# Substitutions in a minibinder against a fungal methionine sulfoxide reductase

The target was a fungal peptide-methionine (R)-S-oxide reductase.

Target sequence: MTSYPVQKTPQEWQAILTPEQYRILRLKGTEPPGSGVYDKHYPSKGIYRCAGCDAPLYKASHKFSSGCGWPAYYDCIPGAVERHEDRSHGMVRTEIVCARCGGHLGHVFKGEGFPTPTDERHCVNSISLRFTEDEEEAGEGKKDEEGENKA

Starting minibinder sequence: DDFFDYFFDDDDDIDFDDLYEYYNDFLEYFYIFFHRQPRFDRRLFRQAIREFRELAILFDQLVRDDNDEREYSRKLRRMRRVMRRIVRIARRMA

All structures and outcomes described here came from computational prediction rather than measurement, and real binding may differ.

## Helix 3 and the target's glycine-containing loops

The first variant carried I49V in binder helix 3, where the isoleucine lay against P33 and G34 of a target loop. It was predicted to bind about as well as the starting design, which remained the template for further substitutions. Valine kept G34 but no longer reached P33, and binder F45 lost its packing against target C68. The extra carbon of isoleucine apparently contributed little.

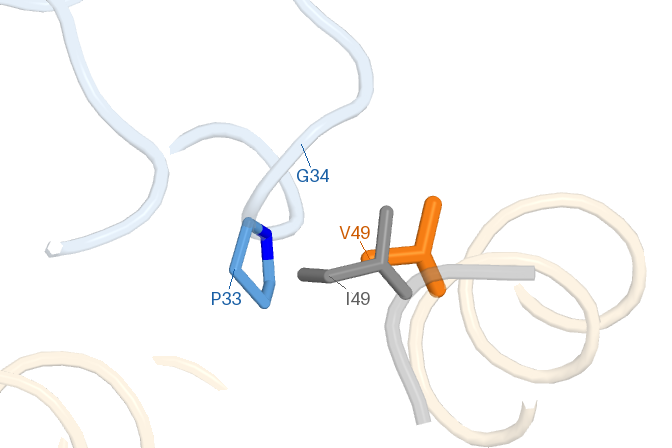
Binder I49V beside target P33 and G34, with the old side chain in gray, the new one in orange and target residues in blue. Only one of the repeated predictions is pictured each time, with dashes for its possible hydrogen bonds; the discussion ignores those that don't recur across predictions.

F45T replaced the helix 3 phenylalanine that rested on target C68. This variant underperformed in silico. Threonine found no lasting partner on the target, and binder I49 slipped off target P33, suggesting that a small polar side chain could not fill the space the ring had occupied.

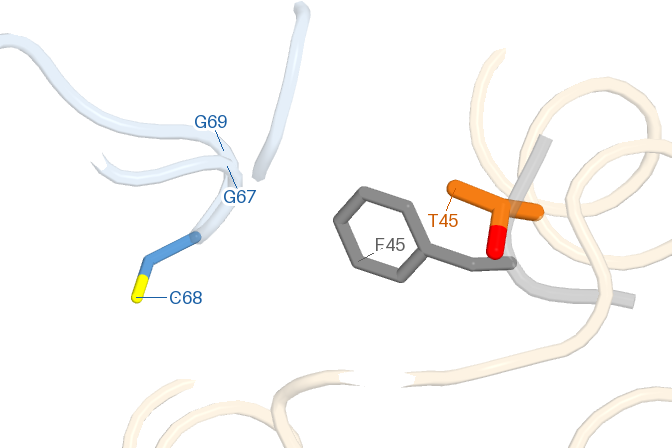
Binder F45T with target G67, C68 and G69.

The next variant combined P38R, I49V and F59Y. Of the old binder residues, only I49 had steady contacts, with target P33 and G34; P38 in a loop and F59 in helix 3 had none. The combination outperformed the starting design in silico and became the template. V49 touched only target G34, and neither R38 nor Y59 engaged the target consistently. The contacts did not explain the gain, and no single substitution could be credited.

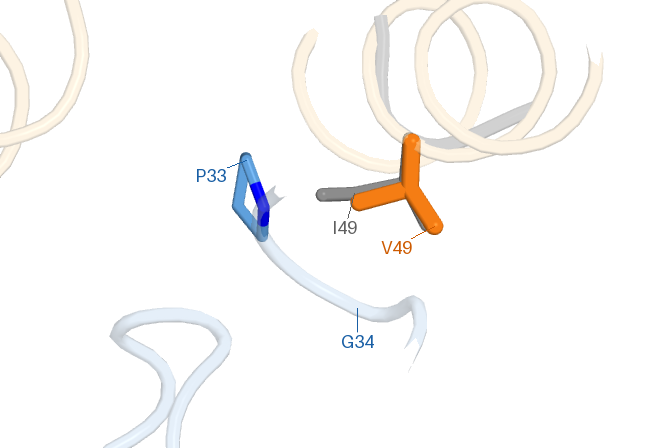
Binder I49V against target P33 and G34.

## Helix 2 and the surface around target W70

N24E, F34Y and V49L were introduced together. In binder helix 2, N24 had hydrogen-bonded to target R23 and F34 had packed against target P33 and W70, while V49 in helix 3 touched target G34. The variant was predicted to bind worse than the template.

Its new contacts nevertheless looked attractive. E24 formed a salt bridge with target R23, touched G29 and hydrogen-bonded to the T30 backbone. Y34 bonded to the backbone of target G67 and C68, and L49 covered target P33 and G34. However, the ring at 34 had left P33 and W70, and binder R53 lost its hydrogen bond to the target G34 backbone. Trading nonpolar packing for polar contacts may have been costly, though the three effects could not be separated.

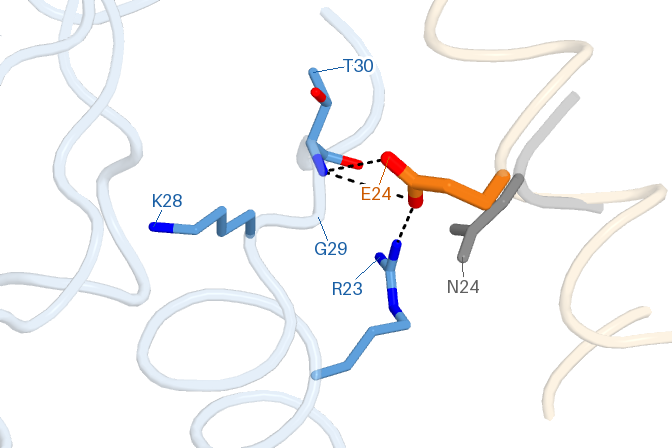
Binder N24E among target R23, K28, G29 and T30.

Another variant joined I32D, H35I and F45Q. Binder I32 had leaned on target H89 and M91, H35 had lain against target W70 and F109, and F45 only grazed target C68 and G69 in this template. Predicted binding was far worse. The binder could not be placed reliably on the target, so there were no new contacts to interpret and no way to assign blame.

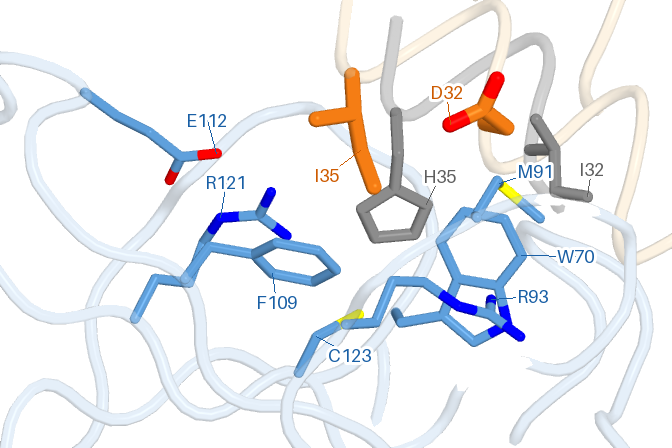
Binder H35I and I32D with target W70, M91, R93, F109, E112, R121 and C123.

H35M alone exchanged the histidine next to target W70 and F109 for a flexible, nonpolar side chain. It underperformed the template in silico. Methionine retained both partners and added target C68, R121 and C123, while binder R38 gained a hydrogen bond to the target E112 backbone. Broader contact was evidently not enough, perhaps because a site bordered by a charged arginine suited a polar residue better.

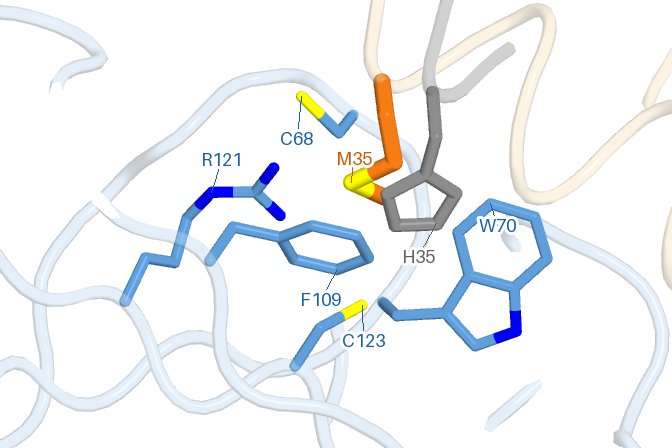
Binder H35M surrounded by target C68, W70, F109, R121 and C123.

F45R put a positive charge in place of the ring that brushed target C68 and G69. This variant was predicted to bind far worse, and no dependable bound arrangement emerged. Such light contacts hardly accounted for so large a loss. The phenylalanine may also have supported the binder's own helix packing, a role that neither arginine nor threonine would fill well.

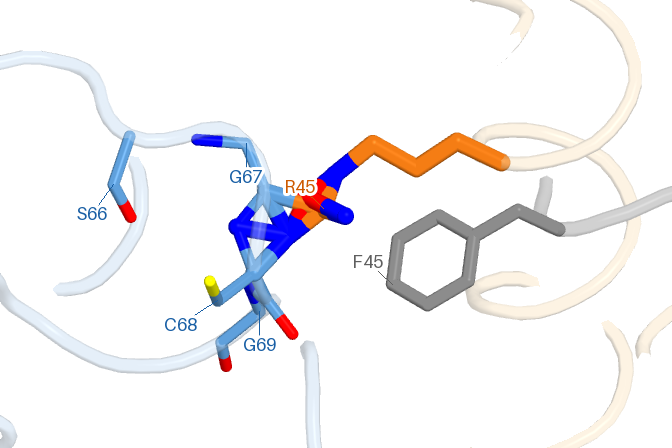
Binder F45R beside target S66, G67, C68 and G69.

## The patch at target H89 and R93

I32D was then made on its own, removing the isoleucine that packed against target H89 and M91. Predicted binding was essentially unchanged, and the template kept I32. Aspartate gave up that packing for a salt bridge with target R93, apparently an even exchange. This made I32D alone an unlikely cause of the large loss seen when it accompanied H35I and F45Q.

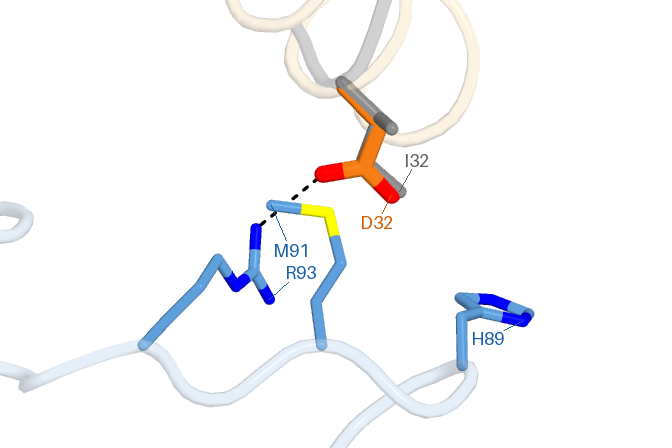
Binder I32D facing target H89, M91 and R93.

One helical turn away, E28D shortened the acidic side chain that lay against target H89 and paired with target R93. The variant outperformed the template in silico and replaced it. Aspartate preserved the salt bridge and now hydrogen-bonded to H89, although hydrogen bonds from binder Y31 to target H107 and from binder R53 to target G34 disappeared. The shorter chain may have positioned its carboxylate more favorably in this particular template.

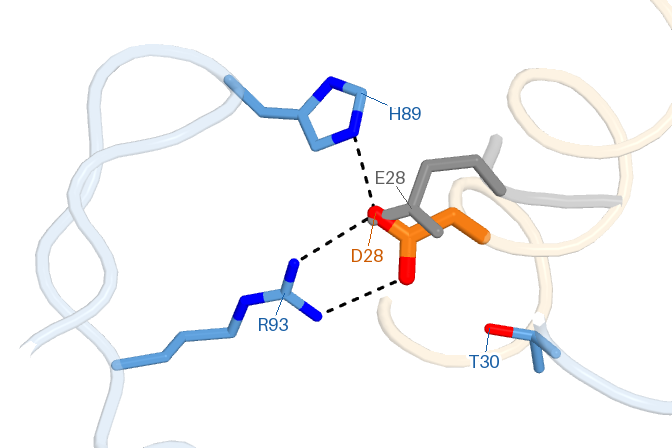
Binder E28D near target T30, H89 and R93.

## The binder loop and the end of helix 2

F40W in the binder loop was combined with R53S and R64Q in helix 3. F40 had only skimmed target G67, R53 had a similarly faint contact with target G34, and R64 had no regular partner. The variant underperformed by a wide margin in silico.

None of the new residues held a steady contact, but helix 2 sat differently. Binder L27 lost target T30. Binder Y31 lost target F109 and its bond to the C123 backbone while regaining its bond to H107, and binder H35 picked up target W70 and C123. An indirect effect on the binder's shape or charge seemed plausible, but could not be traced to one substitution.

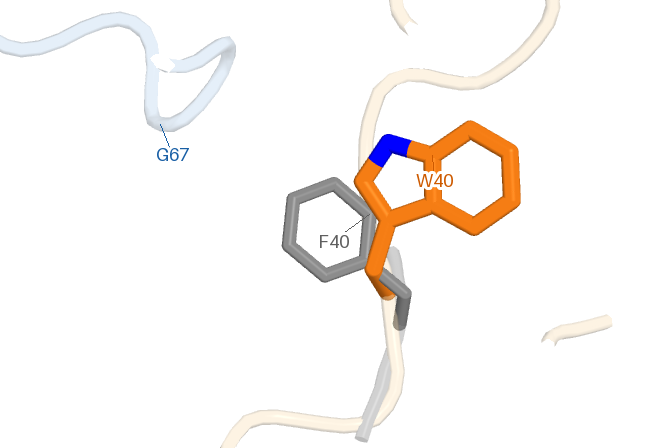
Binder F40W next to target G67.

H35N changed a histidine that, in the current template, packed against target F109 and hydrogen-bonded to target E112 and R121. This variant was predicted to bind better and was carried forward. Asparagine kept the F109 contact and the R121 bond. Elsewhere, binder R42 gained a hydrogen bond to the target G67 backbone, and binder Y31 lost its contact with F109. A compact amide probably satisfied R121 while letting neighboring residues settle against the target.

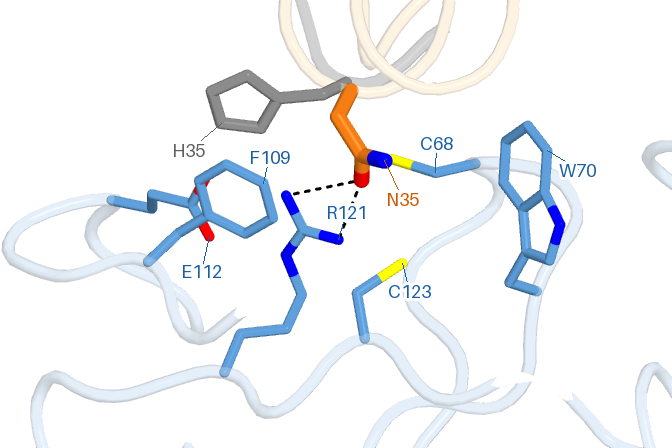
Binder H35N with target C68, W70, F109, E112, R121 and C123.

## Around target R23 and T30

N24F placed an aromatic ring where the binder's asparagine both packed against and hydrogen-bonded to target R23. In silico, it underperformed the template. Phenylalanine still touched R23 but could not form the bond. Nearby contacts shifted too: binder Y20 moved from target L27 to R23, binder Y23 lost target R23, and binder L27 lost target T30. New contacts from binder D28 and Y29 to target T30 and H89, respectively, apparently did not compensate.

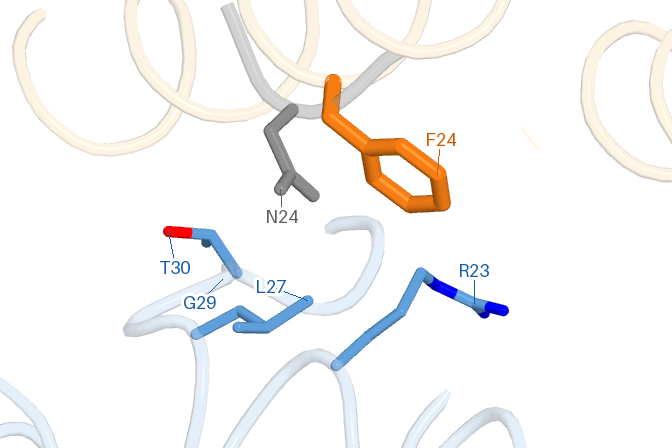
Binder N24F beside target R23, L27, G29 and T30.

D28E restored glutamate in place of the aspartate that bonded to target H89 and R93. The variant performed on a par with the template in silico and was not adopted. Glutamate kept the R93 salt bridge, packed against H89 and added a hydrogen bond to target T30. The earlier advantage of aspartate therefore seemed modest or dependent on the surrounding sequence, which now included N35.

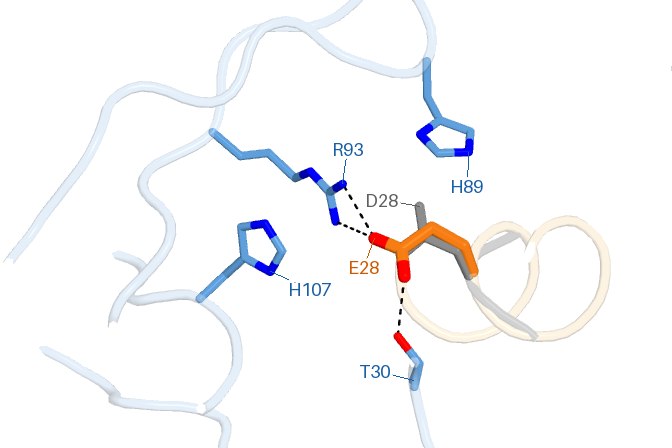
Binder D28E with target T30, H89, R93 and H107.

D28N removed the charge from the same aspartate, the partner of target H89 and R93, while preserving its size. Again, predicted binding hardly moved, and D28 stayed. Asparagine lost both interactions and hydrogen-bonded to target T30 instead, while binder Y20 gained and binder Y59 lost contact with target R23. The salt bridge appeared dispensable when another polar contact was available.

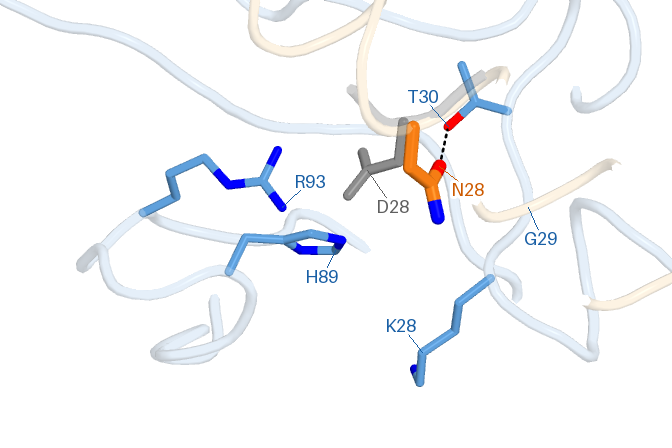
Binder D28N among target K28, G29, T30, H89 and R93.

## The target's P32–P33 loop and F109

V49M lengthened the helix 3 side chain that sat on target G34. The variant was predicted to bind worse. Methionine touched target P33 instead, and the hydrogen bond from binder R42 to the target G67 backbone was lost. Since isoleucine and valine had behaved alike, a compact, beta-branched residue may have fitted this spot better than a long, flexible one.

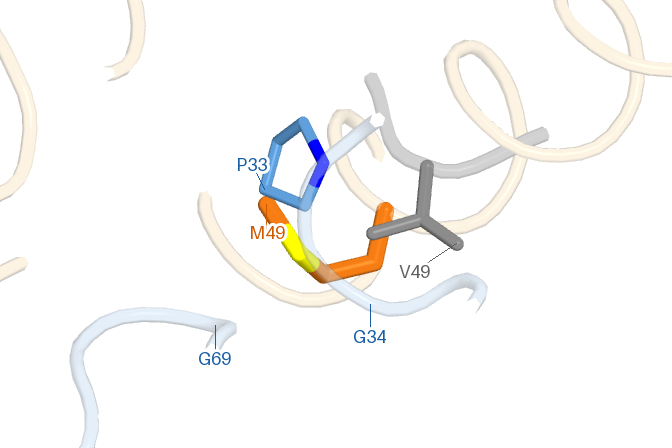
Binder V49M near target P33, G34 and G69.

N35M replaced the binder amide that touched target F109 and bonded to target R121. It underperformed the template in silico. Methionine maintained the packing but not the hydrogen bond, which agreed with the earlier H35M result and again suggested a preference for a polar group here.

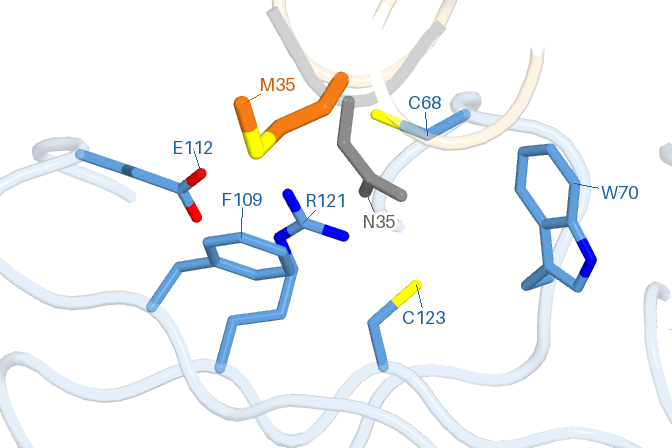
Binder N35M with target C68, W70, F109, E112, R121 and C123.

L27K introduced lysine into binder helix 2, where leucine had nestled against target T30 and P32. The variant was predicted to bind much worse, and its position on the target became too uncertain to describe. Leucine probably supplied an important nonpolar contact, and burying a charge against proline would have meant shedding water with little in return.

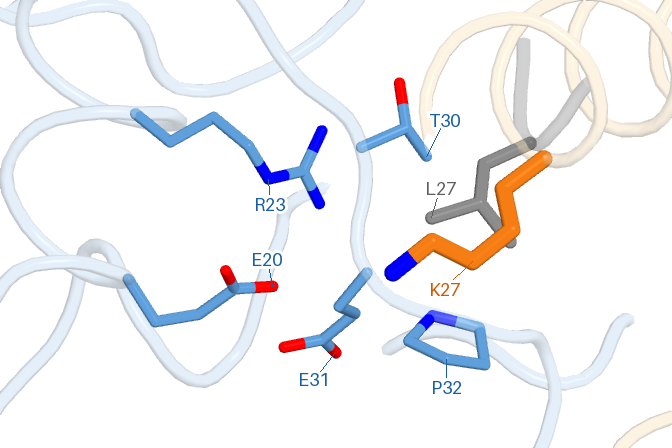
Binder L27K with target E20, R23, T30, E31 and P32.

N35L exchanged the asparagine contacting target F109 and R121 for a hydrocarbon side chain of similar shape. This variant underperformed severely in silico. Leucine kept F109 but lost the R121 bond, and packing loosened along the helix, with binder Y20, N24 and L27 losing it at target L27, R23 and T30, respectively. Binder Y31 gained a bond to target H107, and binder V63 reached target P19. Leucine, nonpolar like methionine but less adaptable, may have shifted the whole helix.

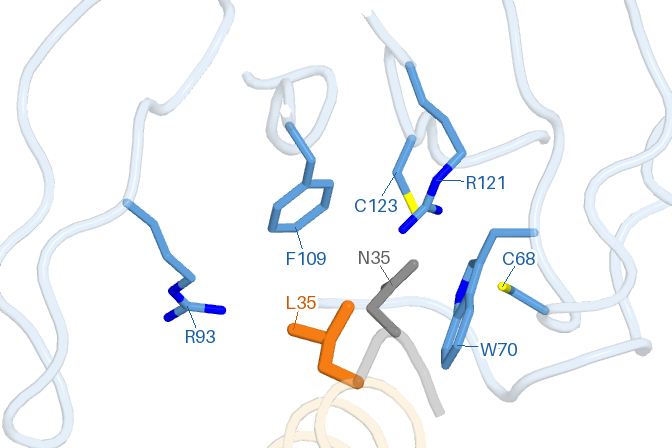
Binder N35L with target C68, W70, R93, F109, R121 and C123.

## What the predictions favored at this interface

The best design was the template established by H35N, carrying E28D, H35N, P38R, I49V and F59Y. It was predicted to bind far better than the starting design, with a confidently modelled interface.

Final sequence: DDFFDYFFDDDDDIDFDDLYEYYNDFLDYFYIFFNRQRRFDRRLFRQAVREFRELAILYDQLVRDDNDEREYSRKLRRMRRVMRRIVRIARRMA

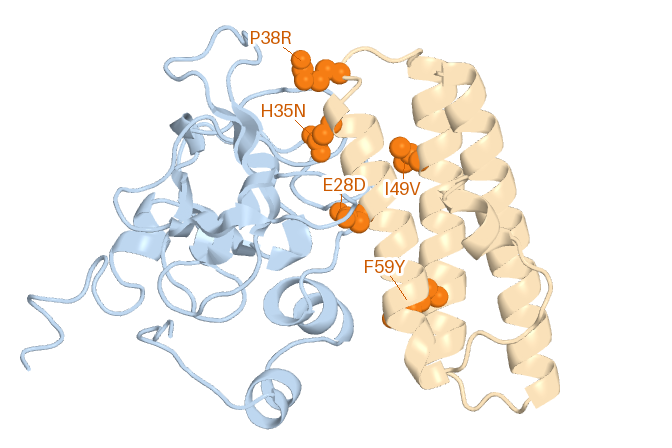
The whole final complex, with the target in pale blue, the binder in pale orange and side chains that differ from the start as orange spheres.

The predictions favored an interface carried by binder helix 2, with a nonpolar center. Binder L27, F34 and F52 covered the target's P32–P33 stretch, and F34 also met target W70. Binder Y31 packed among target T30, W70, H107 and C123 and bonded to the backbone of the last two. Of these four binder positions, only 27 was tested alone, so the case for aromatics at 31, 34 and 52 rested mainly on the modelled structure.

Around that center, the predictions preferred polar residues able to hydrogen-bond to the target's arginines: asparagine at binder position 24 for R23, and at 35 for R121. The patch at target H89 and R93 was more permissive, accepting aspartate, glutamate or asparagine at binder position 28, and isoleucine or aspartate at 32. Helix 3 did best with valine or isoleucine at 49 and phenylalanine at 45, despite that ring's scant target contact. Binder R38 eventually formed a salt bridge with target E112, and binder Y59 rested on target R23, but neither contribution was isolated.

The changes to avoid, on these predictions, were lysine at binder position 27, nonpolar residues at 35, phenylalanine at 24, polar or charged residues at 45, and methionine at 49. A side chain whose polarity and shape matched its site generally fared better than one that simply touched more of the target.